# Fitting a nanobody to the helices of cingulin

A lone tryptophan sat near one end of a helical site on cingulin from Limosilactobacillus equigenerosi, where a hydrophobic strip met charged residues.

Target sequence: MDKSELQQVQAALASEKEAYQKENQRVKDVLEEMVSVRNQLHDDYEGILDNTLALLTDEEDAELRKLAIQKYEQADSELMEGYRSAFSKTMDEWEDFKVTSRRKQAKLEDQIMTLKRKEK

Starting nanobody: QVQLVESGGGLVQPGGSLRLSCAASGFTVSDYTMAWFRQAPGKEREGVSWLLGSVGLTTYVDSVKDRFTISRHNANNTVYLQMNMLKPEDTAIYYCAASRRHLGFLSGEYYDYWGQGTQVTVSS

Here is the predicted structure of the unmutated complex.
Amino acid sequence: MDKSELQQVQAALASEKEAYQKENQRVKDVLEEMVSVRNQLHDDYEGILDNTLALLTDEEDAELRKLAIQKYEQADSELMEGYRSAFSKTMDEWEDFKVTSRRKQAKLEDQIMTLKRKEK
Amino acid sequence: QVQLVESGGGLVQPGGSLRLSCAASGFTVSDYTMAWFRQAPGKEREGVSWLLGSVGLTTYVDSVKDRFTISRHNANNTVYLQMNMLKPEDTAIYYCAASRRHLGFLSGEYYDYWGQGTQVTVSS
Repeated sequence: MDKSELQQVQAALASEKEAYQKENQRVKDVLEEMVSVRNQLHDDYEGILDNTLALLTDEEDAELRKLAIQKYEQADSELMEGYRSAFSKTMDEWEDFKVTSRRKQAKLEDQIMTLKRKEK
Repeated sequence: QVQLVESGGGLVQPGGSLRLSCAASGFTVSDYTMAWFRQAPGKEREGVSWLLGSVGLTTYVDSVKDRFTISRHNANNTVYLQMNMLKPEDTAIYYCAASRRHLGFLSGEYYDYWGQGTQVTVSS
């Protein structure tokens, strides 16, 4: 029946909108975890450096202090690069999902318009 | 032509609130990572808050977490920074910035567009 077909397409649109919101939230949760992990590792690296420098307070320790700072900076830089790469990849996947989902919704909206015209 | 215009700065007592606005033209704010930076006298400019494109994730530097809220209004293409429980150490020039890269904690060198800044002063 015409109303059953219209109701089916309307339900499909509602389902796609729900899937869009669920995927948006899933991506936010993944990105928030990446932020949390990056922050925790950065804090851990900074704590290790601080503890090391607290033990290297004499003038004769100057070269060891420089080495410790250099190793910290290298580790933190590698952390940021890994974070940046993973974060960017996830954002690209979200963009692809968004484009596909919006296209599906537009097609369903067009179908609803067509079916409503046929009812009158 | 791209333009970012900040407003809403001023003088406020400790514990007070301010809302900064960043009106954007020439691009759509939901397509970019919008960020607030600040620069206190004698200090390096630092990132404060980020709002990441259409995904809508927000991030904050630890010192403002739970006190500041970044948001946007797509209908007027404007980004906001709600600043609550303000402290003297929040005193700075606040800048709105936009980047094509969608990443929290990006340093200023990754930002394509900048506003002129708005002064926030927290003093009794």

Every structure and binding change here was computed by a model rather than measured. Numbering runs sequentially along each chain, not by an antibody scheme.

In the binder's CDR2 loop, Ser54 hydrogen-bonded to that tryptophan, target Trp94, while binder Leu52, Val55 and Leu57 covered target Val27, Leu31, Phe87 and Met91. CDR3 reached target Arg84 and Met91. This design was the first running best.

## p.Leu57Ile/p.Thr59Ile/p.Arg101Ala

This mutant scored far below the start and had no reliable pose. Binder Leu57 had rested on target Leu31 and Glu32, whereas the other two positions lacked steady contacts. Isoleucine branches nearer the backbone and may have fitted poorly, but no edit was isolated.

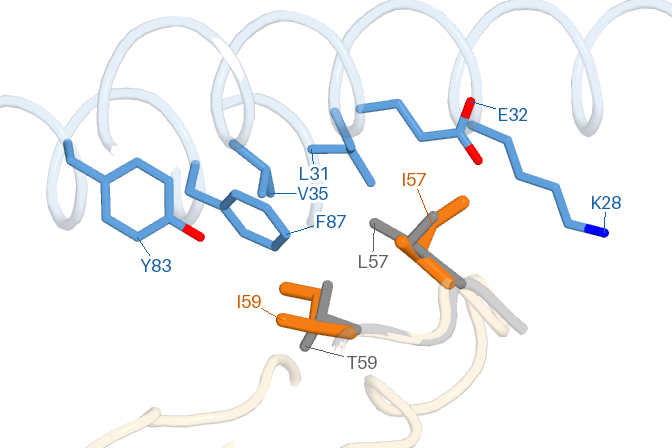
Edits p.Leu57Ile/p.Thr59Ile overlaid on the earlier pose, with old side chains gray, new ones orange and target residues, including Leu31 and Glu32, blue. Dashes in these pictures mark polar contacts in a single prediction; some don't hold up in repeat predictions, and the text doesn't count them.

## p.Leu57Lys/p.Leu103Lys/p.Phe105Tyr

These edits were predicted to make binding much worse, and no dependable pose emerged. Binder Leu57 had lain against target Leu31, and binder Leu103 against target Arg84. Lysines plausibly put charge beside a hydrophobic residue and a like charge, respectively.

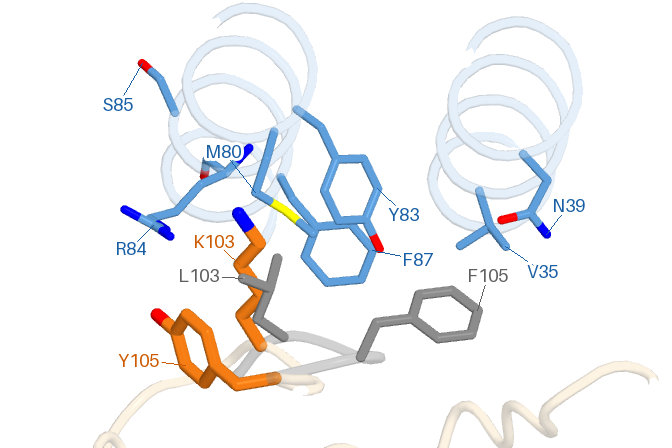
Edits p.Leu103Lys/p.Phe105Tyr on the earlier pose, near target Met80, Tyr83 and Arg84.

## p.Phe105Leu

The mutant scored far above the start and became the running best. Phenylalanine had only grazed target Met80 and Tyr83; leucine settled against both and target Arg38, while binder Trp50 gained contact with target Val35. A smaller, more flexible side chain apparently fitted where the ring could not.

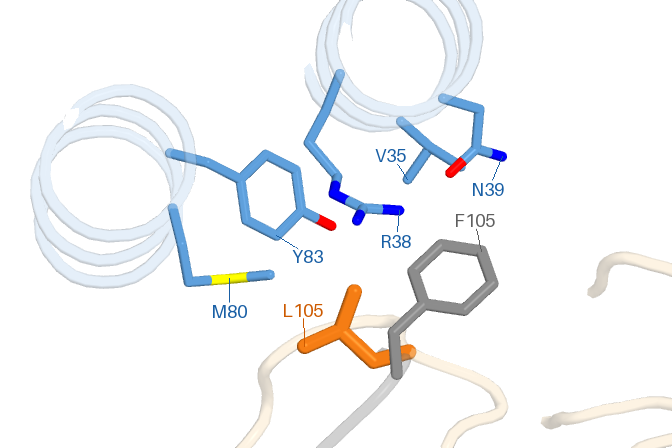
Edit p.Phe105Leu beside target Arg38, Met80 and Tyr83.

## p.Val55Met/p.Gly104Ile/p.Leu105Tyr

This combination was expected to be a much weaker binder than the running best and could not be placed confidently. Binder Val55 had nestled among target Val27, Lys28, Leu31, Met91 and Trp94, and binder Gly104 and Leu105 had met target Tyr83. Enlarging all three probably caused crowding.

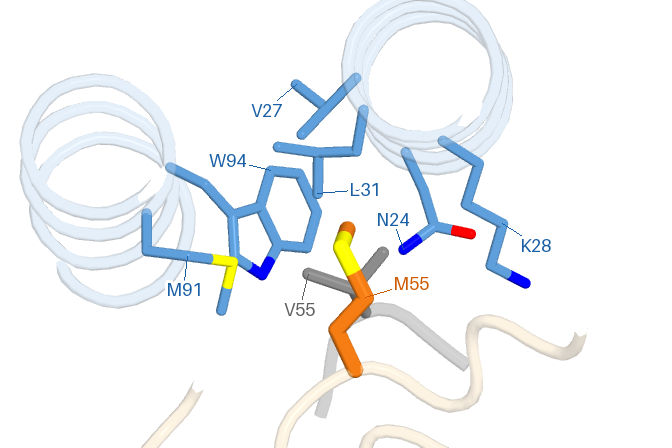
Edit p.Val55Met among target Val27, Leu31, Met91 and Trp94.

## p.His102Phe/p.Gly104Val/p.Leu105Val

The mutant fell far below the running best, its pose uncertain. Binder His102 had touched target Met91, and the binder's Gly104 backbone had hydrogen-bonded to target Tyr83. Adjacent valines may have distorted the loop, though blame could not be divided.

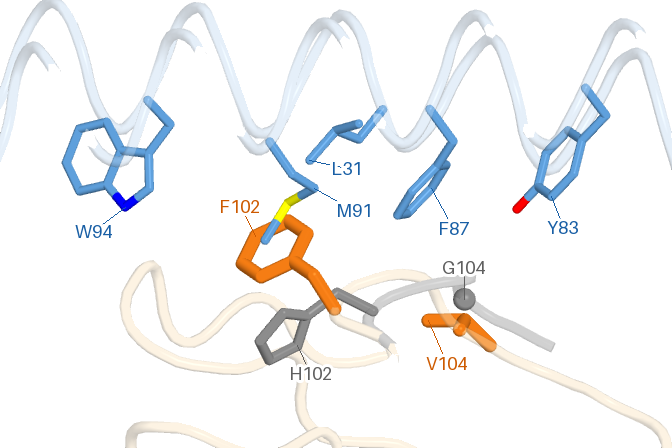
Edits p.His102Phe/p.Gly104Val on the earlier pose, near target Tyr83, Phe87 and Met91.

## p.Leu57Phe

This single mutant was predicted to bind far worse. The ring kept leucine's contacts with target Lys28, Leu31 and Glu32 and added Val35 and Phe87, but binder Trp50 lost its hold on target Val35. The wider contact did not explain the drop; crowding in these surroundings was one possibility.

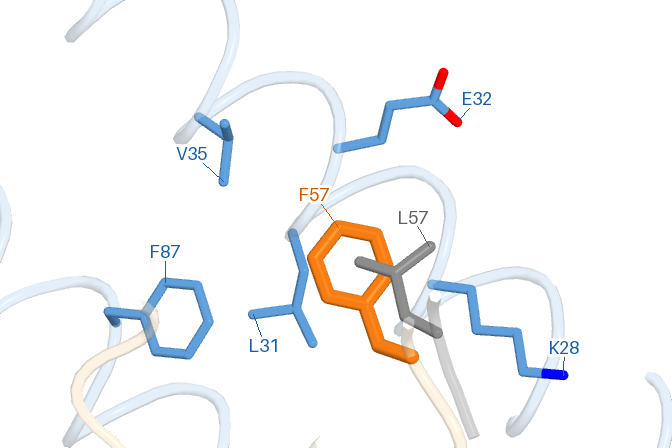
Edit p.Leu57Phe against target Leu31, Val35 and Phe87.

## p.Leu106Ser

With this edit, the design scored far below the running best and lacked a trustworthy pose. Binder Leu106 had made no steady contact with the target, so the contacts offered no explanation.

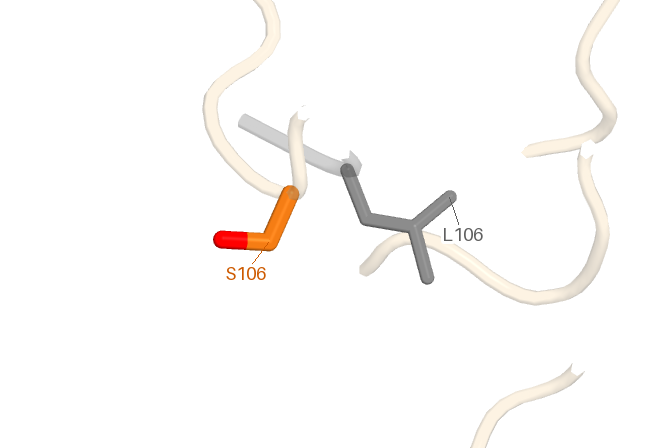
Edit p.Leu106Ser on the earlier pose, with no target residue near enough to draw.

## p.Leu52Phe/p.Leu103Ile/p.Tyr110Ser

A weaker binder was expected from these edits. Binder Phe52 kept target Phe87 but lost Met91. Binder Ile103 kept target Arg84 and reached Ser88, but lost a backbone hydrogen bond to Tyr83. Binder Ser110 held no steady contact, and binder Leu105 left target Met80 and Tyr83, suggesting that CDR3 had shifted.

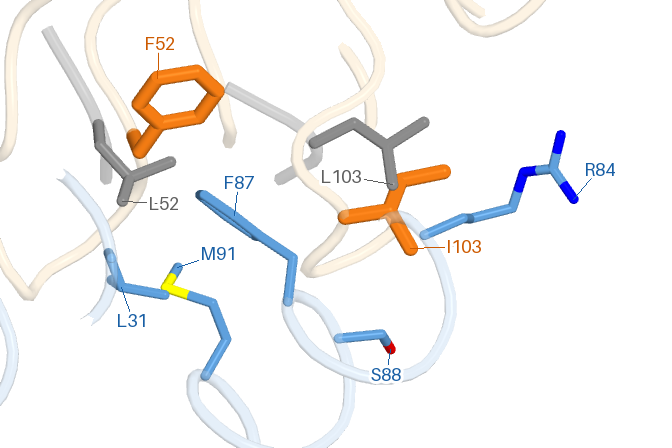
Edits p.Leu52Phe/p.Leu103Ile near target Arg84, Phe87, Ser88 and Met91.

## p.Gly56Asp

This mutant scored below the running best. Like glycine, aspartate merely brushed target Lys28. Binder Ser54 gained a backbone hydrogen bond to target Trp94, but binder Trp50, Ser54 and Val55 lost packing against target Val35, Lys98 and Leu31, respectively. Replacing flexible glycine may have reshaped CDR2.

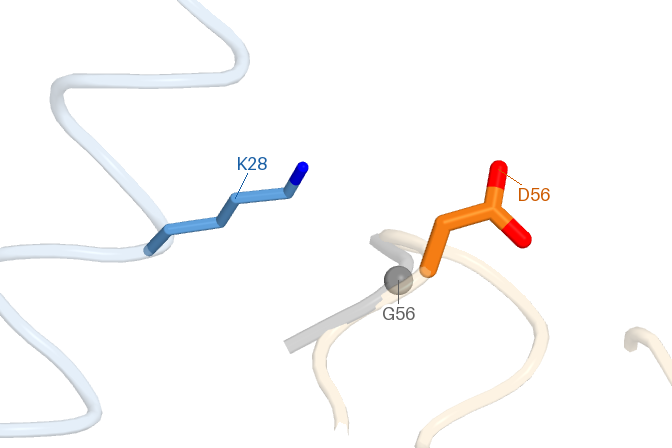
Edit p.Gly56Asp beside target Lys28.

## p.Leu57Tyr/p.Leu103Ala

Predicted binding was far worse for this pair, with no convincing pose. Tyrosine brought bulk and a hydroxyl where leucine had met target Leu31, while alanine removed most of the side chain lying along target Arg84. Either could have been responsible.

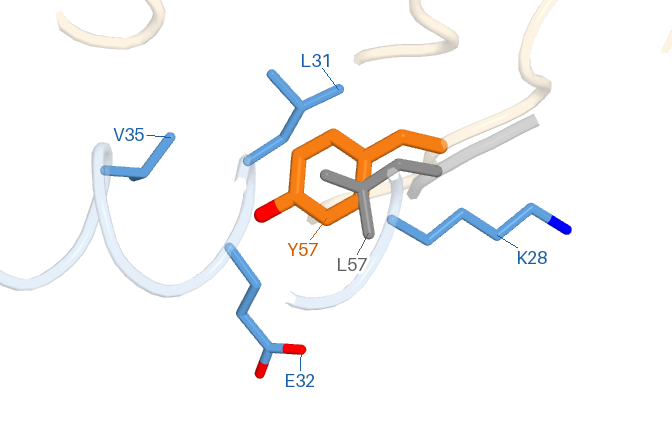
Edit p.Leu57Tyr near target Lys28, Leu31, Glu32 and Val35.

## p.Gly104Val

On its own, this edit scored far below the running best. The binder adopted a different pose, with valine against target Val30 in place of glycine's backbone bond to target Tyr83. The original arrangement probably depended on glycine's small size or backbone freedom.

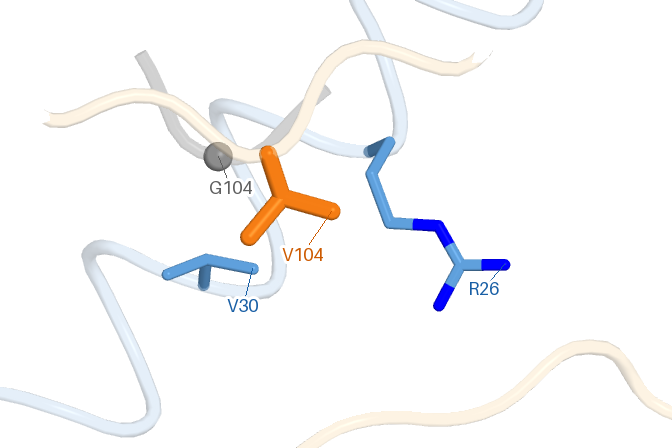
Edit p.Gly104Val near target Arg26 and Val30, with the old binder overlaid on the new pose.

## p.Val55Phe/p.Leu57Ile/p.His102Phe

The mutant was expected to be a far weaker binder, and its placement was unresolved. Binder Val55 and His102 had shared target Met91, with binder Leu57 on target Leu31. Two phenyl rings may have overfilled this patch, although isoleucine could also have contributed.

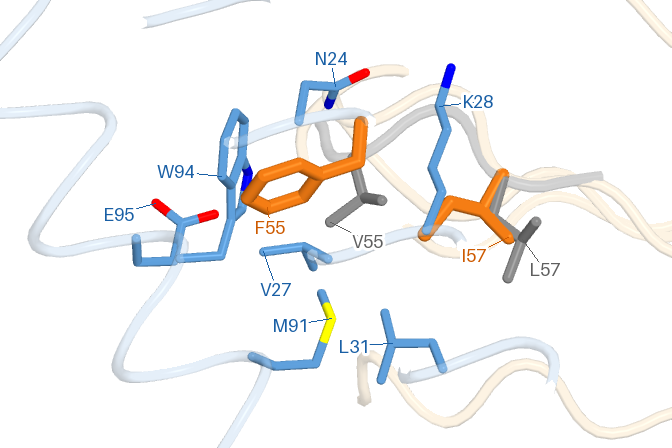
Edits p.Val55Phe/p.Leu57Ile on the earlier pose, near target Val27, Leu31 and Trp94.

## p.Leu57Asn

Asparagine here was predicted to bind much worse and yielded no reliable pose. It is close to leucine in size but polar, suggesting that the contact with target Lys28, Leu31 and Glu32 relied on hydrophobic packing.

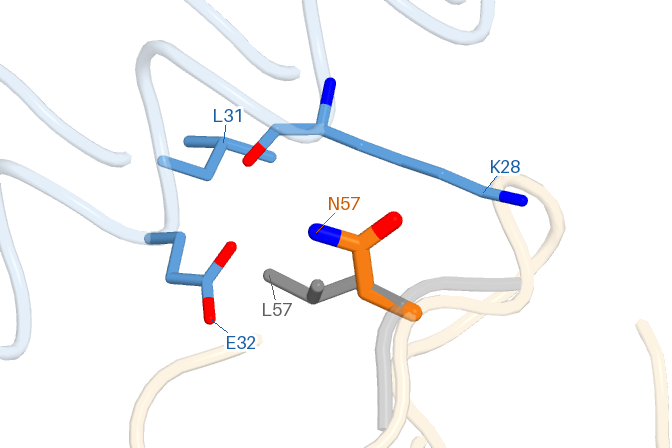
Edit p.Leu57Asn on the earlier pose, beside target Lys28, Leu31 and Glu32.

## p.Leu52Val/p.Leu57Phe/p.Tyr110Glu

This mutant scored above the running best and replaced it. Binder Glu110 formed a salt bridge with target Arg84, which tyrosine had only skimmed. Binder Val52 retained target Phe87 and Met91, and binder Phe57 again reached target Val35 and Phe87. Binder Leu103 traded its bond to target Tyr83 for packing on Phe87, while binder Trp50 and Val55 lost target Val35 and Leu31, respectively.

Since p.Leu57Phe alone had scored poorly, the smaller valine may have made room for the ring, or the salt bridge may have outweighed its cost.

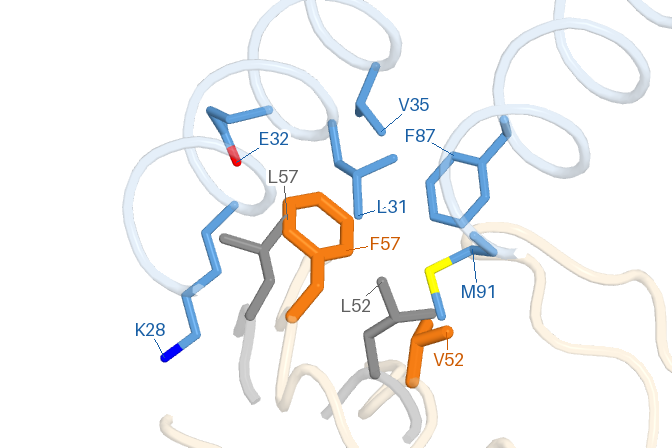
Edits p.Leu52Val/p.Leu57Phe against target Leu31, Val35, Phe87 and Met91.

## p.Ser54Asp/p.Leu106Ser

The pair was predicted to bind better and became the running best. Binder Asp54 kept serine's hydrogen bond to target Trp94 and formed salt bridges with target Lys98 and Arg102, although Glu95, formerly a hydrogen-bond partner, was now a nearby like charge. Binder Leu103 gained packing on target Tyr83.

Binder Ser106 made no steady contact and had scored poorly alone, so the salt bridges were the likelier cause, though aspartate was never tested separately.

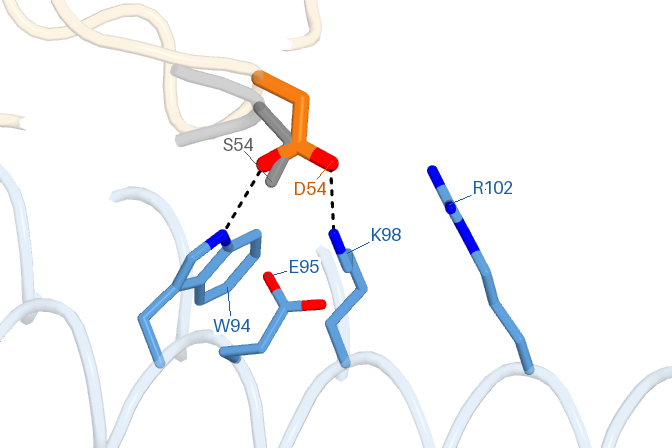
Edit p.Ser54Asp among target Trp94, Glu95, Lys98 and Arg102.

## The design carrying p.Leu52Val/p.Ser54Asp/p.Leu57Phe/p.Phe105Leu/p.Leu106Ser/p.Tyr110Glu

The overall best scored far above the start and had a confidently predicted interface.

Final sequence: QVQLVESGGGLVQPGGSLRLSCAASGFTVSDYTMAWFRQAPGKEREGVSWLVGDVGFTTYVDSVKDRFTISRHNANNTVYLQMNMLKPEDTAIYYCAASRRHLGLSSGEEYDYWGQGTQVTVSS

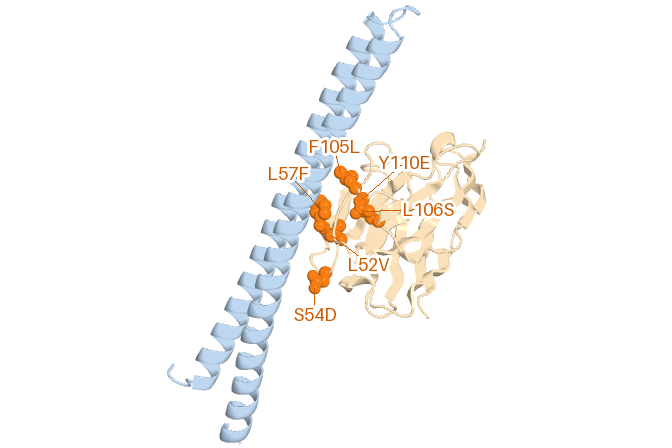
The whole final complex, with the target pale blue, the binder pale orange and side chains that differ from the start as orange spheres.

## What this target wanted

The predictions favored a hydrophobic center flanked by acidic side chains. Binder Val52, Val55, Phe57, His102 and Leu103 covered the strip containing target Val27, Leu31, Phe87 and Met91. Binder Asp54 paired with target Lys98 and Arg102, and binder Glu110 with target Arg84. Leucine was preferred to phenylalanine at binder position 105, ultimately resting on target Val35, and binder Gly104 supplied a backbone bond to target Tyr83.

The predictions disfavored replacing binder Gly56 or Gly104, and mutants with polar residues at binder position 57 or extra bulk at 55, the latter tested only in combinations. Binder Phe57 and Ser106 were favored only alongside other edits, so neither was worth adopting alone.